# Design review: an antibody Fv against a HIRAN domain-containing protein

The target is the HIRAN domain-containing protein from Methanobrevibacter; the chain used here may be one domain of it.

Target sequence: MVDFSEMFITVNGTSFFHGVKPFQIGSILKLVKDPENLHDGEAIKVLMRYAGQVGFVANSPKTVAKGAMSAGRIYDKIMNPDYAKVRFIFKDSIIAQVLSHDELEQEKSDENSDVNKI

Starting design, heavy chain then light chain, each numbered sequentially from its first residue: VH: EVQLVESGGGLVQPGGSLRLSCAASGFTFSNYFMNWVRQAPGKGLEWVSYILPLNLFIYYADSVKGRFTISRDNAKNSLYLQMNSLRAEDTAVYYCARVLGGIGVQIVTSSFAYWGQGTLVTVSS VL: DIVMTQSPLSLPVTPGEPASISCRSSQSVLSSFGKTYLDWYLQKPGQSPQLLIYLASNRFSGVPDRFSGSGSGTDFTLKISRVEAEDVGVYYCMQDKDDYTFGQGTRLEIK

Backbone model:
């Protein structure tokens, strides 16, 4: 049985930044809403420590991994900024889970966590 | 050693239901994607469904979507396939399969590394 | 859907001779992470399928080195350098880049 904050996202657009190399299981991602994006009013930027922007939260049926939520589905459910952790790299997808309130507080308590450094 | 043992197959009439089980042992079940793959008599292999370690990411072949439900119970090391509205073309040996690489590796390798012995489902009047 | 097409569908071989099975995908199975999602499986008579080759060219644990996989993009080959009696069965290629689809199978028989 699964009972957690079940907002999983897909990172896309990585080729416009640093490719796929920055991503590892456990990587902390910063999610920043980009409401003035001319191409997508629901755009959410994905940032990492040291790398800056590494992609966007996927928002198209062609780019969102099956089982994950699109940027549009999570836009009003997350904070700005908010944080996610890479949980799966499966086939051609980087899949991250938006941290719950409790998980985020636990990450913040570790002074070395990337949550505190991005 | 990795072991997968399917059960629950049998004879059922069209429109009927069956529930298949797969008992897993010899590995940390909760770390692996699990699959059902079937083979009609004298025919090739057909993927049916997969489920990630959580009951969240579930996917079905078009041929079974809406009729079959995959689930898992990580506490019991068990995978399930609930088959409803069965049709003659669902007649097959059903295999449980575990992927090669679990969630502890950098990129999940989704090849079917381990297979059970299969359980036969016959849908016939 | 990515369609997988095997040839030949039937392959009689003399023991000790090489064998070659072709598999073609309707779309590339190369991922953005540089992995080629193409597997080969063997199903011996009366048995469950077993993994032979994963990611186009890697032998699974316990698979003899007379089996090799090669290819790129959309064209793939499984080779058996010297066929043995225990190699009899049906060989399937499979892509696992976008869902899972199997080829039709190639029946290898000793003549």
């Amino acid at each position: 049985m699964v009972d957690f904050s079940e907002m999983f996202i897909t990172v896309n657009g990585t080729s416009f930044f640093h490719g796929v190399k920055p991503f590892q299981i456990g990587s902390i991602l910063k999610l920043v809403k980009d409401p003035e994006n001319l191409h997508d009013g629901e755009a959410i930027k994905v940032l990492m420590r040291y790398a800056g922007q590494v992609g966007f939260v996927a928002n198209s049926p062609k780019t969102v991994a099956k089982g994950a939520m699109s940027a549009g589905r999570i836009y009003d459910k997350i904070m700005n900024p908010d944080y996610a952790k890479v949980r799966f790299i499966f086939k051609d997808s980087i899949i991250a889970q938006v941290l719950s309130h409790d998980e985020l507080e636990q990450e913040k308590s570790d002074e070395n966590s990337d949550v505190n450094k991005i | 050693e990795v072991q997968l043992v399917e059960s629950g197959g049998g004879l059922v009439q069209p429109g009927g239901s069956l529930r298949l089980s797969c008992a897993a042992s010899g590995f940390t079940f909760s770390n692996y994607f699990m699959n059902w793959v079937r083979q009609a008599p004298g025919k090739g292999l057909e993927w049916v469904s997969y489920i990630l370690p959580l009951n969240l990411f579930i996917y079905y072949a078009d041929s079974v979507k809406g009729r079959f439900t995959i689930s898992r119970d990580n506490a019991k090391n068990s995978l399930y396939l609930q088959m409803n509205s069965l049709r003659a073309e669902d007649t097959a040996v059903y295999y449980c399969a575990r992927v090669l690489g679990g969630i502890g590796v950098q990129i999940v390798t989704s090849s079917f590394a381990y297979w059970g012995q299969g359980t036969l489902v016959t849908v016939s009047s | 859907d990515i369609v997988m097409t095997q040839s030949p569908l039937s392959l009689p071989v003399t023991p000790g001779e090489p064998a070659s099975i072709s598999c073609r995908s309707s779309q590339s199975v190369l991922s953005s992470f540089g992995k080629t999602y193409l597997d080969w499986y063997l199903q011996k008579p009366g048995q469950s399928p077993q993994l032979l080759i994963y990611l186009a060219s890697n032998r699974f644990s316990g698979v003899p080195d007379r089996f090799s996989g090669s290819g790129s993009g959309t064209d793939f080959t499984l080779k058996i350098s010297r066929v043995e009696a225990e190699d009899v069965g049906v060989y399937y290629c499979m892509q696992d880049k976008d869902d899972y689809t199997f080829g039709q199978g190639t029946r290898l028989e000793i003549k």

Every structure and every verdict on binding below is computed; none comes from an experiment.

## 1. Heavy Y59Q

The first swap is Y59Q in CDR-H2 of the heavy chain, and the modelled interface comes out essentially unchanged. Heavy Y59 lies against target K66, and glutamine rests on the same lysine. Heavy F57 also picks up a contact with target I95. Glutamine is smaller and not aromatic, but it is still long and polar, which probably suits a lysine neighbour well enough. The swap is not carried forward, and the starting design remains the current lead.

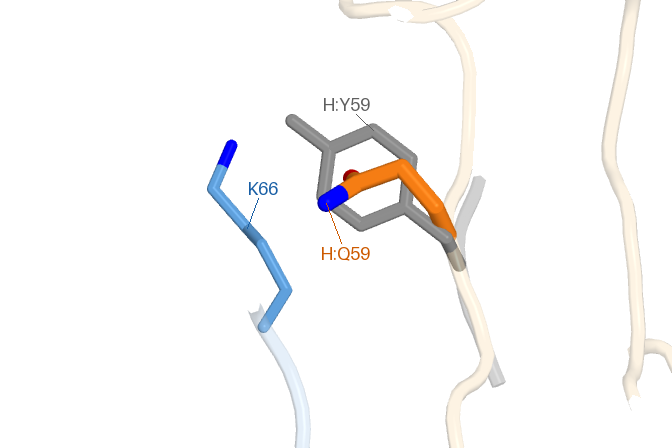
Heavy Y59Q beside target K66, with the old side chain in gray, the new one in orange and the target residue in blue. Each close-up shows one of several predicted models, with close polar atoms joined by dashes; the text follows the consensus of the predictions, so the two can differ.

## 2. Light D99W

This step puts a tryptophan in CDR-L3 of the light chain, D99W. It is predicted to destabilize the complex severely. In the current lead, light D99 forms a salt bridge with target K66, and its backbone hydrogen-bonds to target K91. With tryptophan the model finds no placement it can trust. A likely reason is that the swap trades an acid for a large, uncharged ring beside two lysines. The single test cannot separate the lost charge from the added bulk. The lead stands.

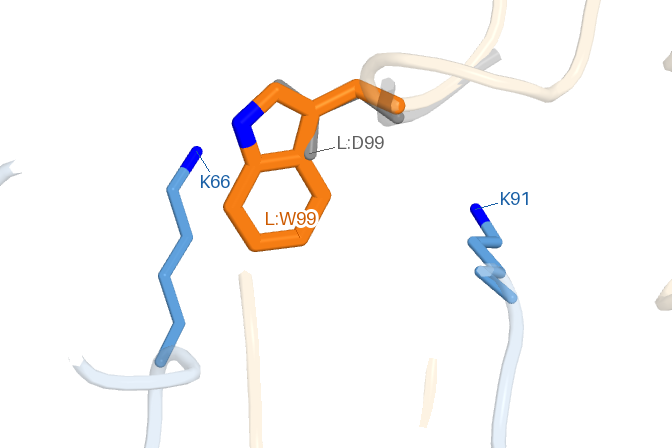
Light D99W laid onto the earlier design's pose, with target K66 and K91.

## 3. Heavy L56T/F57L with light S31D/F33Y

Four swaps arrive together: L56T and F57L in CDR-H2, and S31D and F33Y in CDR-L1. The combination is strongly disfavored by the calculation, and the lead is kept. Before the change, heavy L56 packs on target E6 and F8, while heavy F57 covers F8, K66, G67 and A68. Light F33 sits among target V20, I89, D92 and I94, and light S31 makes only slight contact with K91 and D92. None of the four replacements gets a reliable placement. The swaps to threonine and tyrosine add polarity where the target is largely greasy, and S31D puts an acid near target D92, so several may contribute. The step does not show which one matters most.

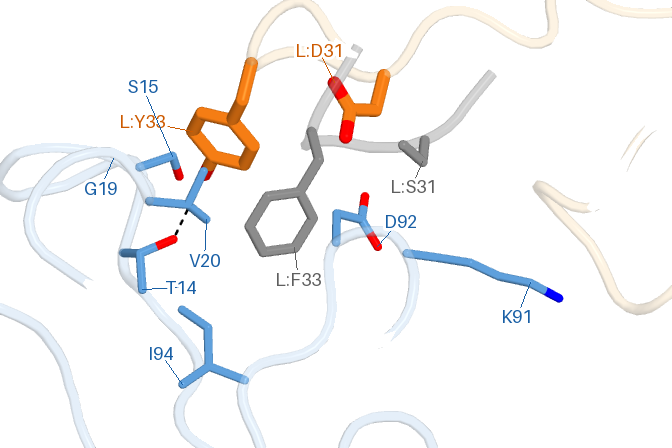
Light F33Y and S31D near target V20, K91, D92 and I94.

## 4. Light F33D

Here light F33 in CDR-L1 is changed on its own, to aspartate. By the model, the design is far less likely to bind. The phenylalanine packs on target V20, I89, D92 and I94, and the variant has no dependable pose to replace those contacts. An acid is probably a poor match for three nonpolar neighbours and an aspartate, since it offers neither a greasy surface nor an opposite charge. The current lead keeps its phenylalanine.

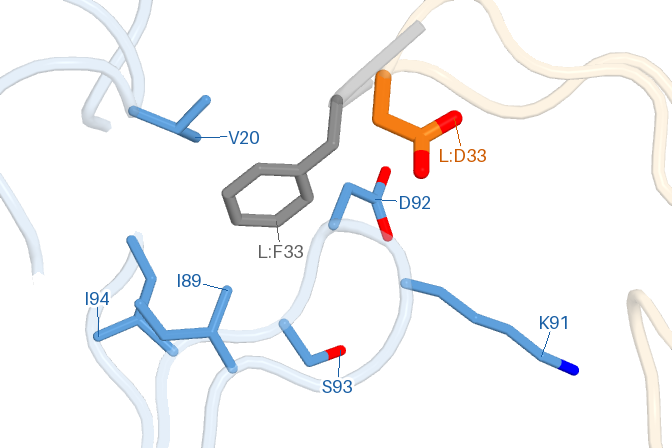
Light F33D with target V20, I89, D92 and I94.

## 5. Heavy S110R

In CDR-H3, S110R replaces a small side chain with a long, positively charged one. The modelled interface deteriorates sharply. Heavy S110 makes only slight contact with target F90 and K91, so little is lost with the serine itself. The trouble more plausibly comes from what is added, a bulky positive charge close to a lysine. The arginine has no confident position in the model, so this remains an inference. The swap is dropped.

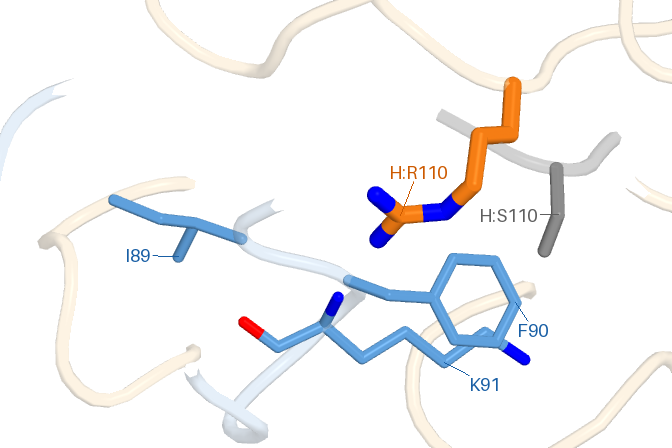
Heavy S110R near target I89, F90 and K91.

## 6. Light F60A

Light F60, in CDR-L2, becomes alanine, a large cut in side-chain size. The calculation sees no real difference. Neither residue has a lasting contact with the target, which fits the flat result. The step says little about what the target prefers, beyond suggesting that this phenylalanine is not an important part of the interface. The current lead is unchanged.

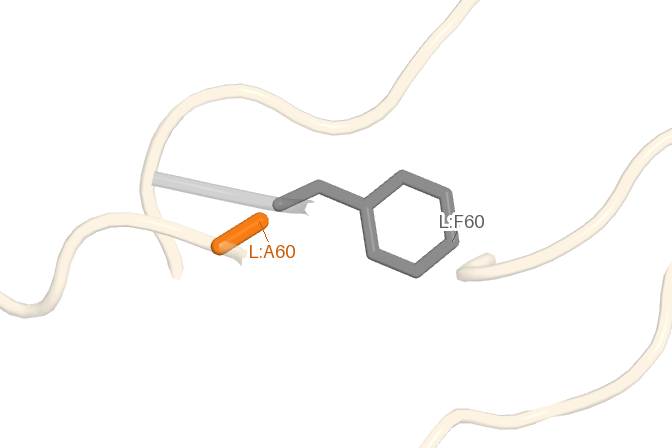
Light F60A, with no target residue close enough to be drawn.

## 7. Heavy V108N

The swap V108N falls in the middle of CDR-H3, and it is plainly disfavored by the calculation. Heavy V108 pairs backbone to backbone with target I89 and packs its side chain on target F90. Asparagine has a backbone too, but it offers a polar group where valine offered a nonpolar one, probably a weaker partner for a phenylalanine. The model does not place the variant confidently, so the fate of the backbone pairing is unclear. Valine stays in the lead.

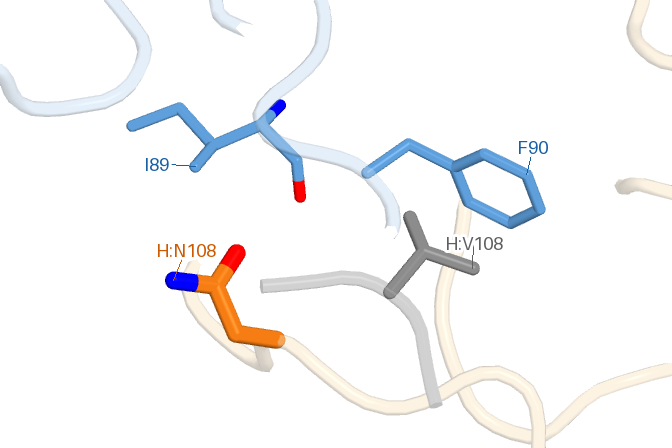
Heavy V108N with target I89 and F90.

## 8. Heavy P53S/Y59Q/F112L with light S32K

This step combines P53S and Y59Q in CDR-H2, F112L in CDR-H3 and S32K in CDR-L1. The modelled interface improves clearly, and all four swaps pass into the new current lead. The most visible change is at light 32. Serine hydrogen-bonds to target D92 through both its backbone and its side chain. Lysine keeps the backbone bond, adds a side-chain bond to the backbone of D92, and packs on V20 and D92. A positive charge beside an aspartate is a sensible match.

Heavy Q59 still rests on K66, while positions 53 and 112 have no steady target contact before or after. Elsewhere, heavy L52 and F57 reach target F88, and F57 also touches I95. Y59Q alone made no difference in step 1, but the gain cannot be assigned to any one of the other three swaps.

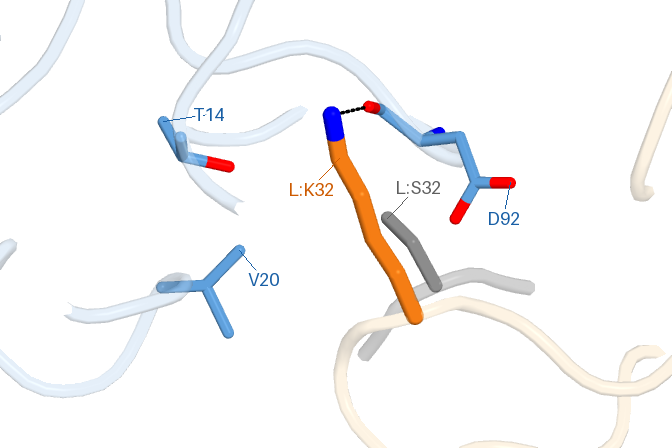
Light S32K with target T14, V20 and D92.

## 9. Heavy F57M

With the step 8 swaps in place, heavy F57 in CDR-H2 becomes methionine. The swap is predicted to stabilize the complex, a plain gain, and it joins the current lead. The phenylalanine packs on target F8, K66, G67, F88 and I95. Methionine touches fewer residues, but it packs on F88 and F90 and pairs backbone to backbone with K66.

Nearby, heavy L52, S53 and L56 gain contact with target F4, while heavy F33 loses F88. Methionine is nonpolar and flexible, so it may settle well against the two phenylalanines. The count of neighbours alone would not have predicted this result.

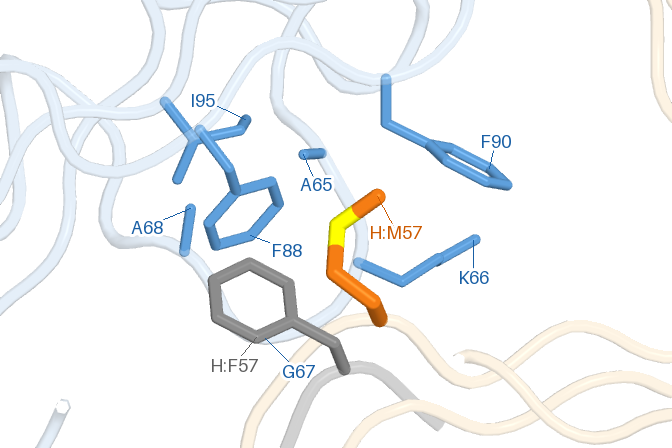
Heavy F57M with target K66, F88 and F90.

## 10. Heavy L54P

Next, heavy L54 in CDR-H2 is replaced by proline. The model rates the design as more likely to bind, by a clear margin, and P54 enters the current lead. Leucine 54 packed on target F4 in the starting design, but in the lead tested here it has no steady contact, and neither does the proline. The contacts therefore do not explain the gain. Proline restricts the backbone, so a steadier loop is possible, though nothing here demonstrates it.

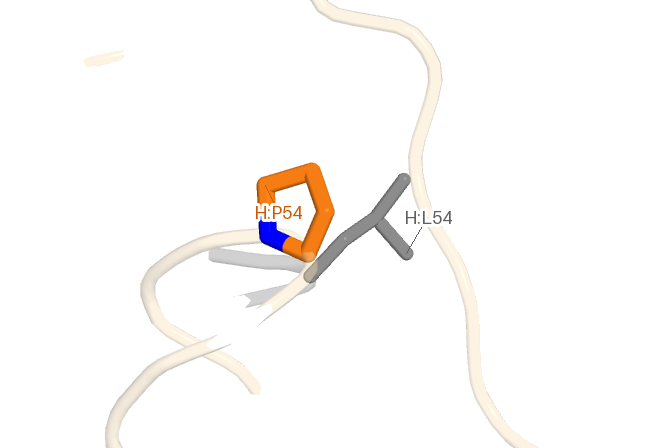
Heavy L54P, with no target residue close enough to be drawn.

## 11. Heavy G102P

Another proline is tried, this time in CDR-H3 as G102P. The predicted interface stays level with the lead. Neither glycine nor proline at heavy 102 holds a steady contact with the target, in keeping with the small effect. Whatever proline does at heavy 54, it brings no comparable benefit here. Glycine is retained.

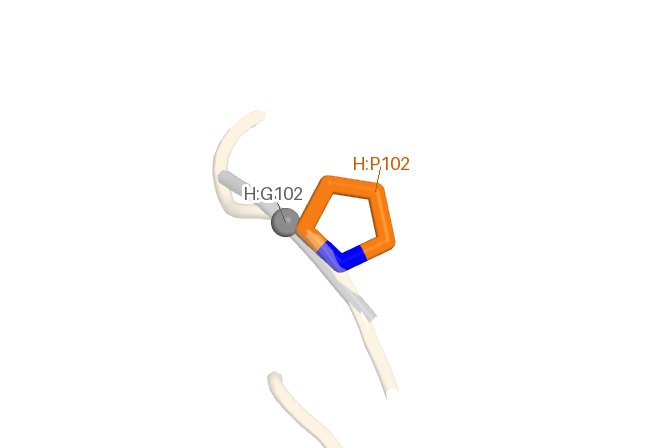
Heavy G102P, with no target residue close enough to be drawn.

## 12. Heavy L56F/Q106T/V108I with light K32Q

Four swaps are made at once: L56F in CDR-H2, Q106T and V108I in CDR-H3, and K32Q in CDR-L1. Together they make the complex less likely to bind, by the model, and the lead is left as it was. The contacts do not foretell this. Heavy F56 keeps leucine's neighbours F8, G67, A68 and F88 and adds I95. Heavy T106 gains hydrogen bonds to I25 and I89, and heavy I108 keeps the backbone pairing with I89 and the packing on F90.

Light Q32 still bonds to D92 and adds a bond to T14, but it gives up lysine's positive charge. Light K97 also loses its salt bridge with target D92. Weaker charge pairing around D92 may contribute, though the other swaps could matter as much.

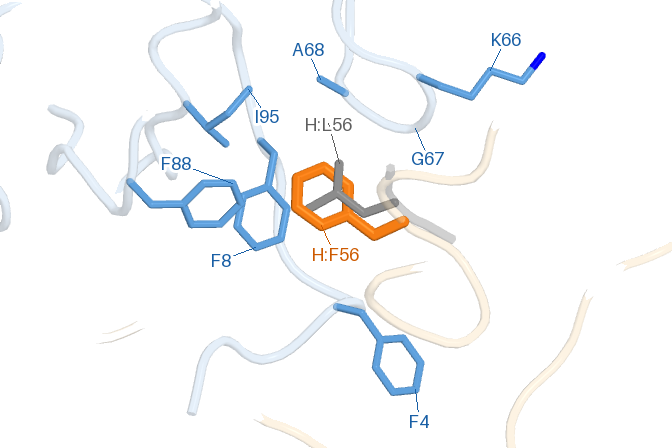
Heavy L56F with target F8, G67, A68, F88 and I95.

## 13. Light K97R

Light K97, in CDR-L3, is exchanged for arginine. The calculation calls it even. Lysine forms a salt bridge with target D92, and arginine forms one too. Since both side chains are long and positively charged, a close match is unsurprising. The current lead keeps lysine.

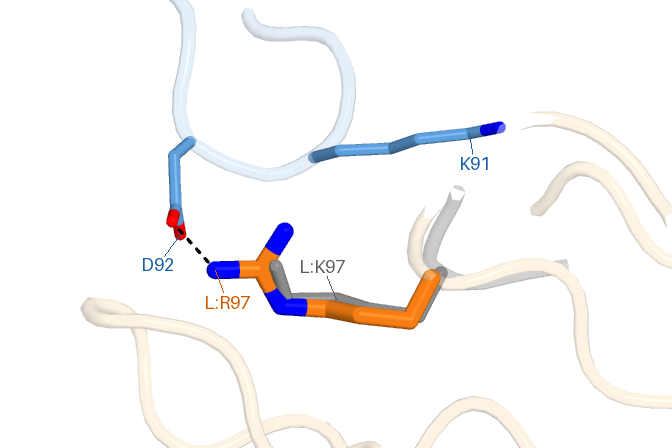
Light K97R with target K91 and D92.

## 14. Heavy Y50M with light F33Y/Y37F/D96K

The swaps are Y50M in CDR-H2, F33Y and Y37F in CDR-L1, and D96K in CDR-L3. This set is predicted to destabilize the complex badly, so none of it is adopted. In the lead, heavy Y50 packs on target F90, light F33 on V20, I89, D92 and I94, and light Y37 on K91. Light D96 hydrogen-bonds to K91 through its backbone. No replacement is placed with confidence. D96K sets a positive charge near a lysine, a plausible source of strain, but the four effects cannot be separated.

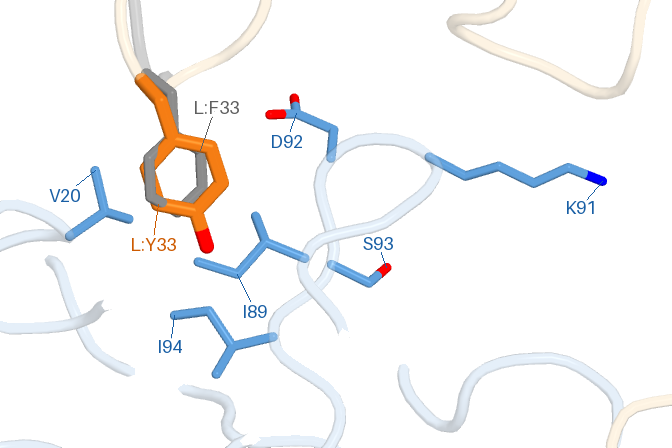
Light F33Y with target V20, I89, D92 and I94.

## The overall best

The best design is the lead from step 10. It carries heavy P53S/L54P/F57M/Y59Q/F112L and light S32K, and is predicted to be far better than the starting design.

Final design, heavy chain then light chain: VH: EVQLVESGGGLVQPGGSLRLSCAASGFTFSNYFMNWVRQAPGKGLEWVSYILSPNLMIQYADSVKGRFTISRDNAKNSLYLQMNSLRAEDTAVYYCARVLGGIGVQIVTSSLAYWGQGTLVTVSS VL: DIVMTQSPLSLPVTPGEPASISCRSSQSVLSKFGKTYLDWYLQKPGQSPQLLIYLASNRFSGVPDRFSGSGSGTDFTLKISRVEAEDVGVYYCMQDKDDYTFGQGTRLEIK

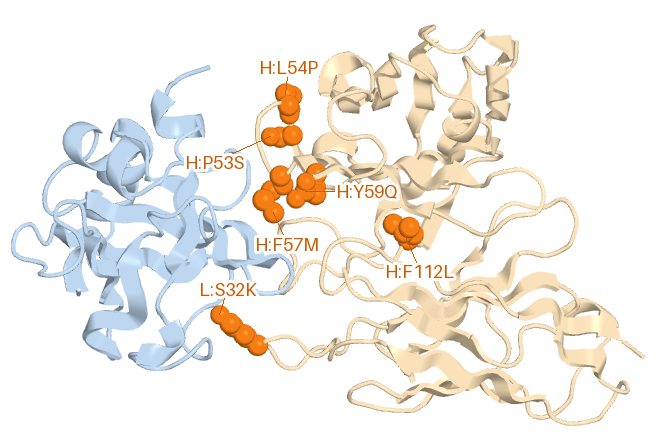
The whole final complex, with the target in pale blue, the binder in pale orange and the side chains that differ from the start as orange spheres.

## What this target wants from a binder

The predictions favor a greasy heavy-chain surface against target F8, F88, I89 and F90. Heavy F33, Y50, L52, L56, M57, I103, I107 and V108 supply it. Methionine is the best residue tried at heavy 57, and asparagine at heavy 108 is disfavored. Larger nonpolar residues at 56 and 108 were tried only within a losing group, so they remain open.

On the light chain, F33 fills a mostly nonpolar site around V20, I89 and I94. Aspartate there fails alone, and tyrosine appears only in two failing groups, so its own effect is unknown. Near target D92, positive charge looks useful: lysine or arginine serves at light 97, and lysine at light 32 belongs to a favored group.

Around target K66 and K91, the model advises against tryptophan at light 99 and arginine at heavy 110. Lysine at light 96 is doubtful, having been tested only in company. Finally, a position without target contact can still matter, as proline at heavy 54 suggests, though the contacts do not say why.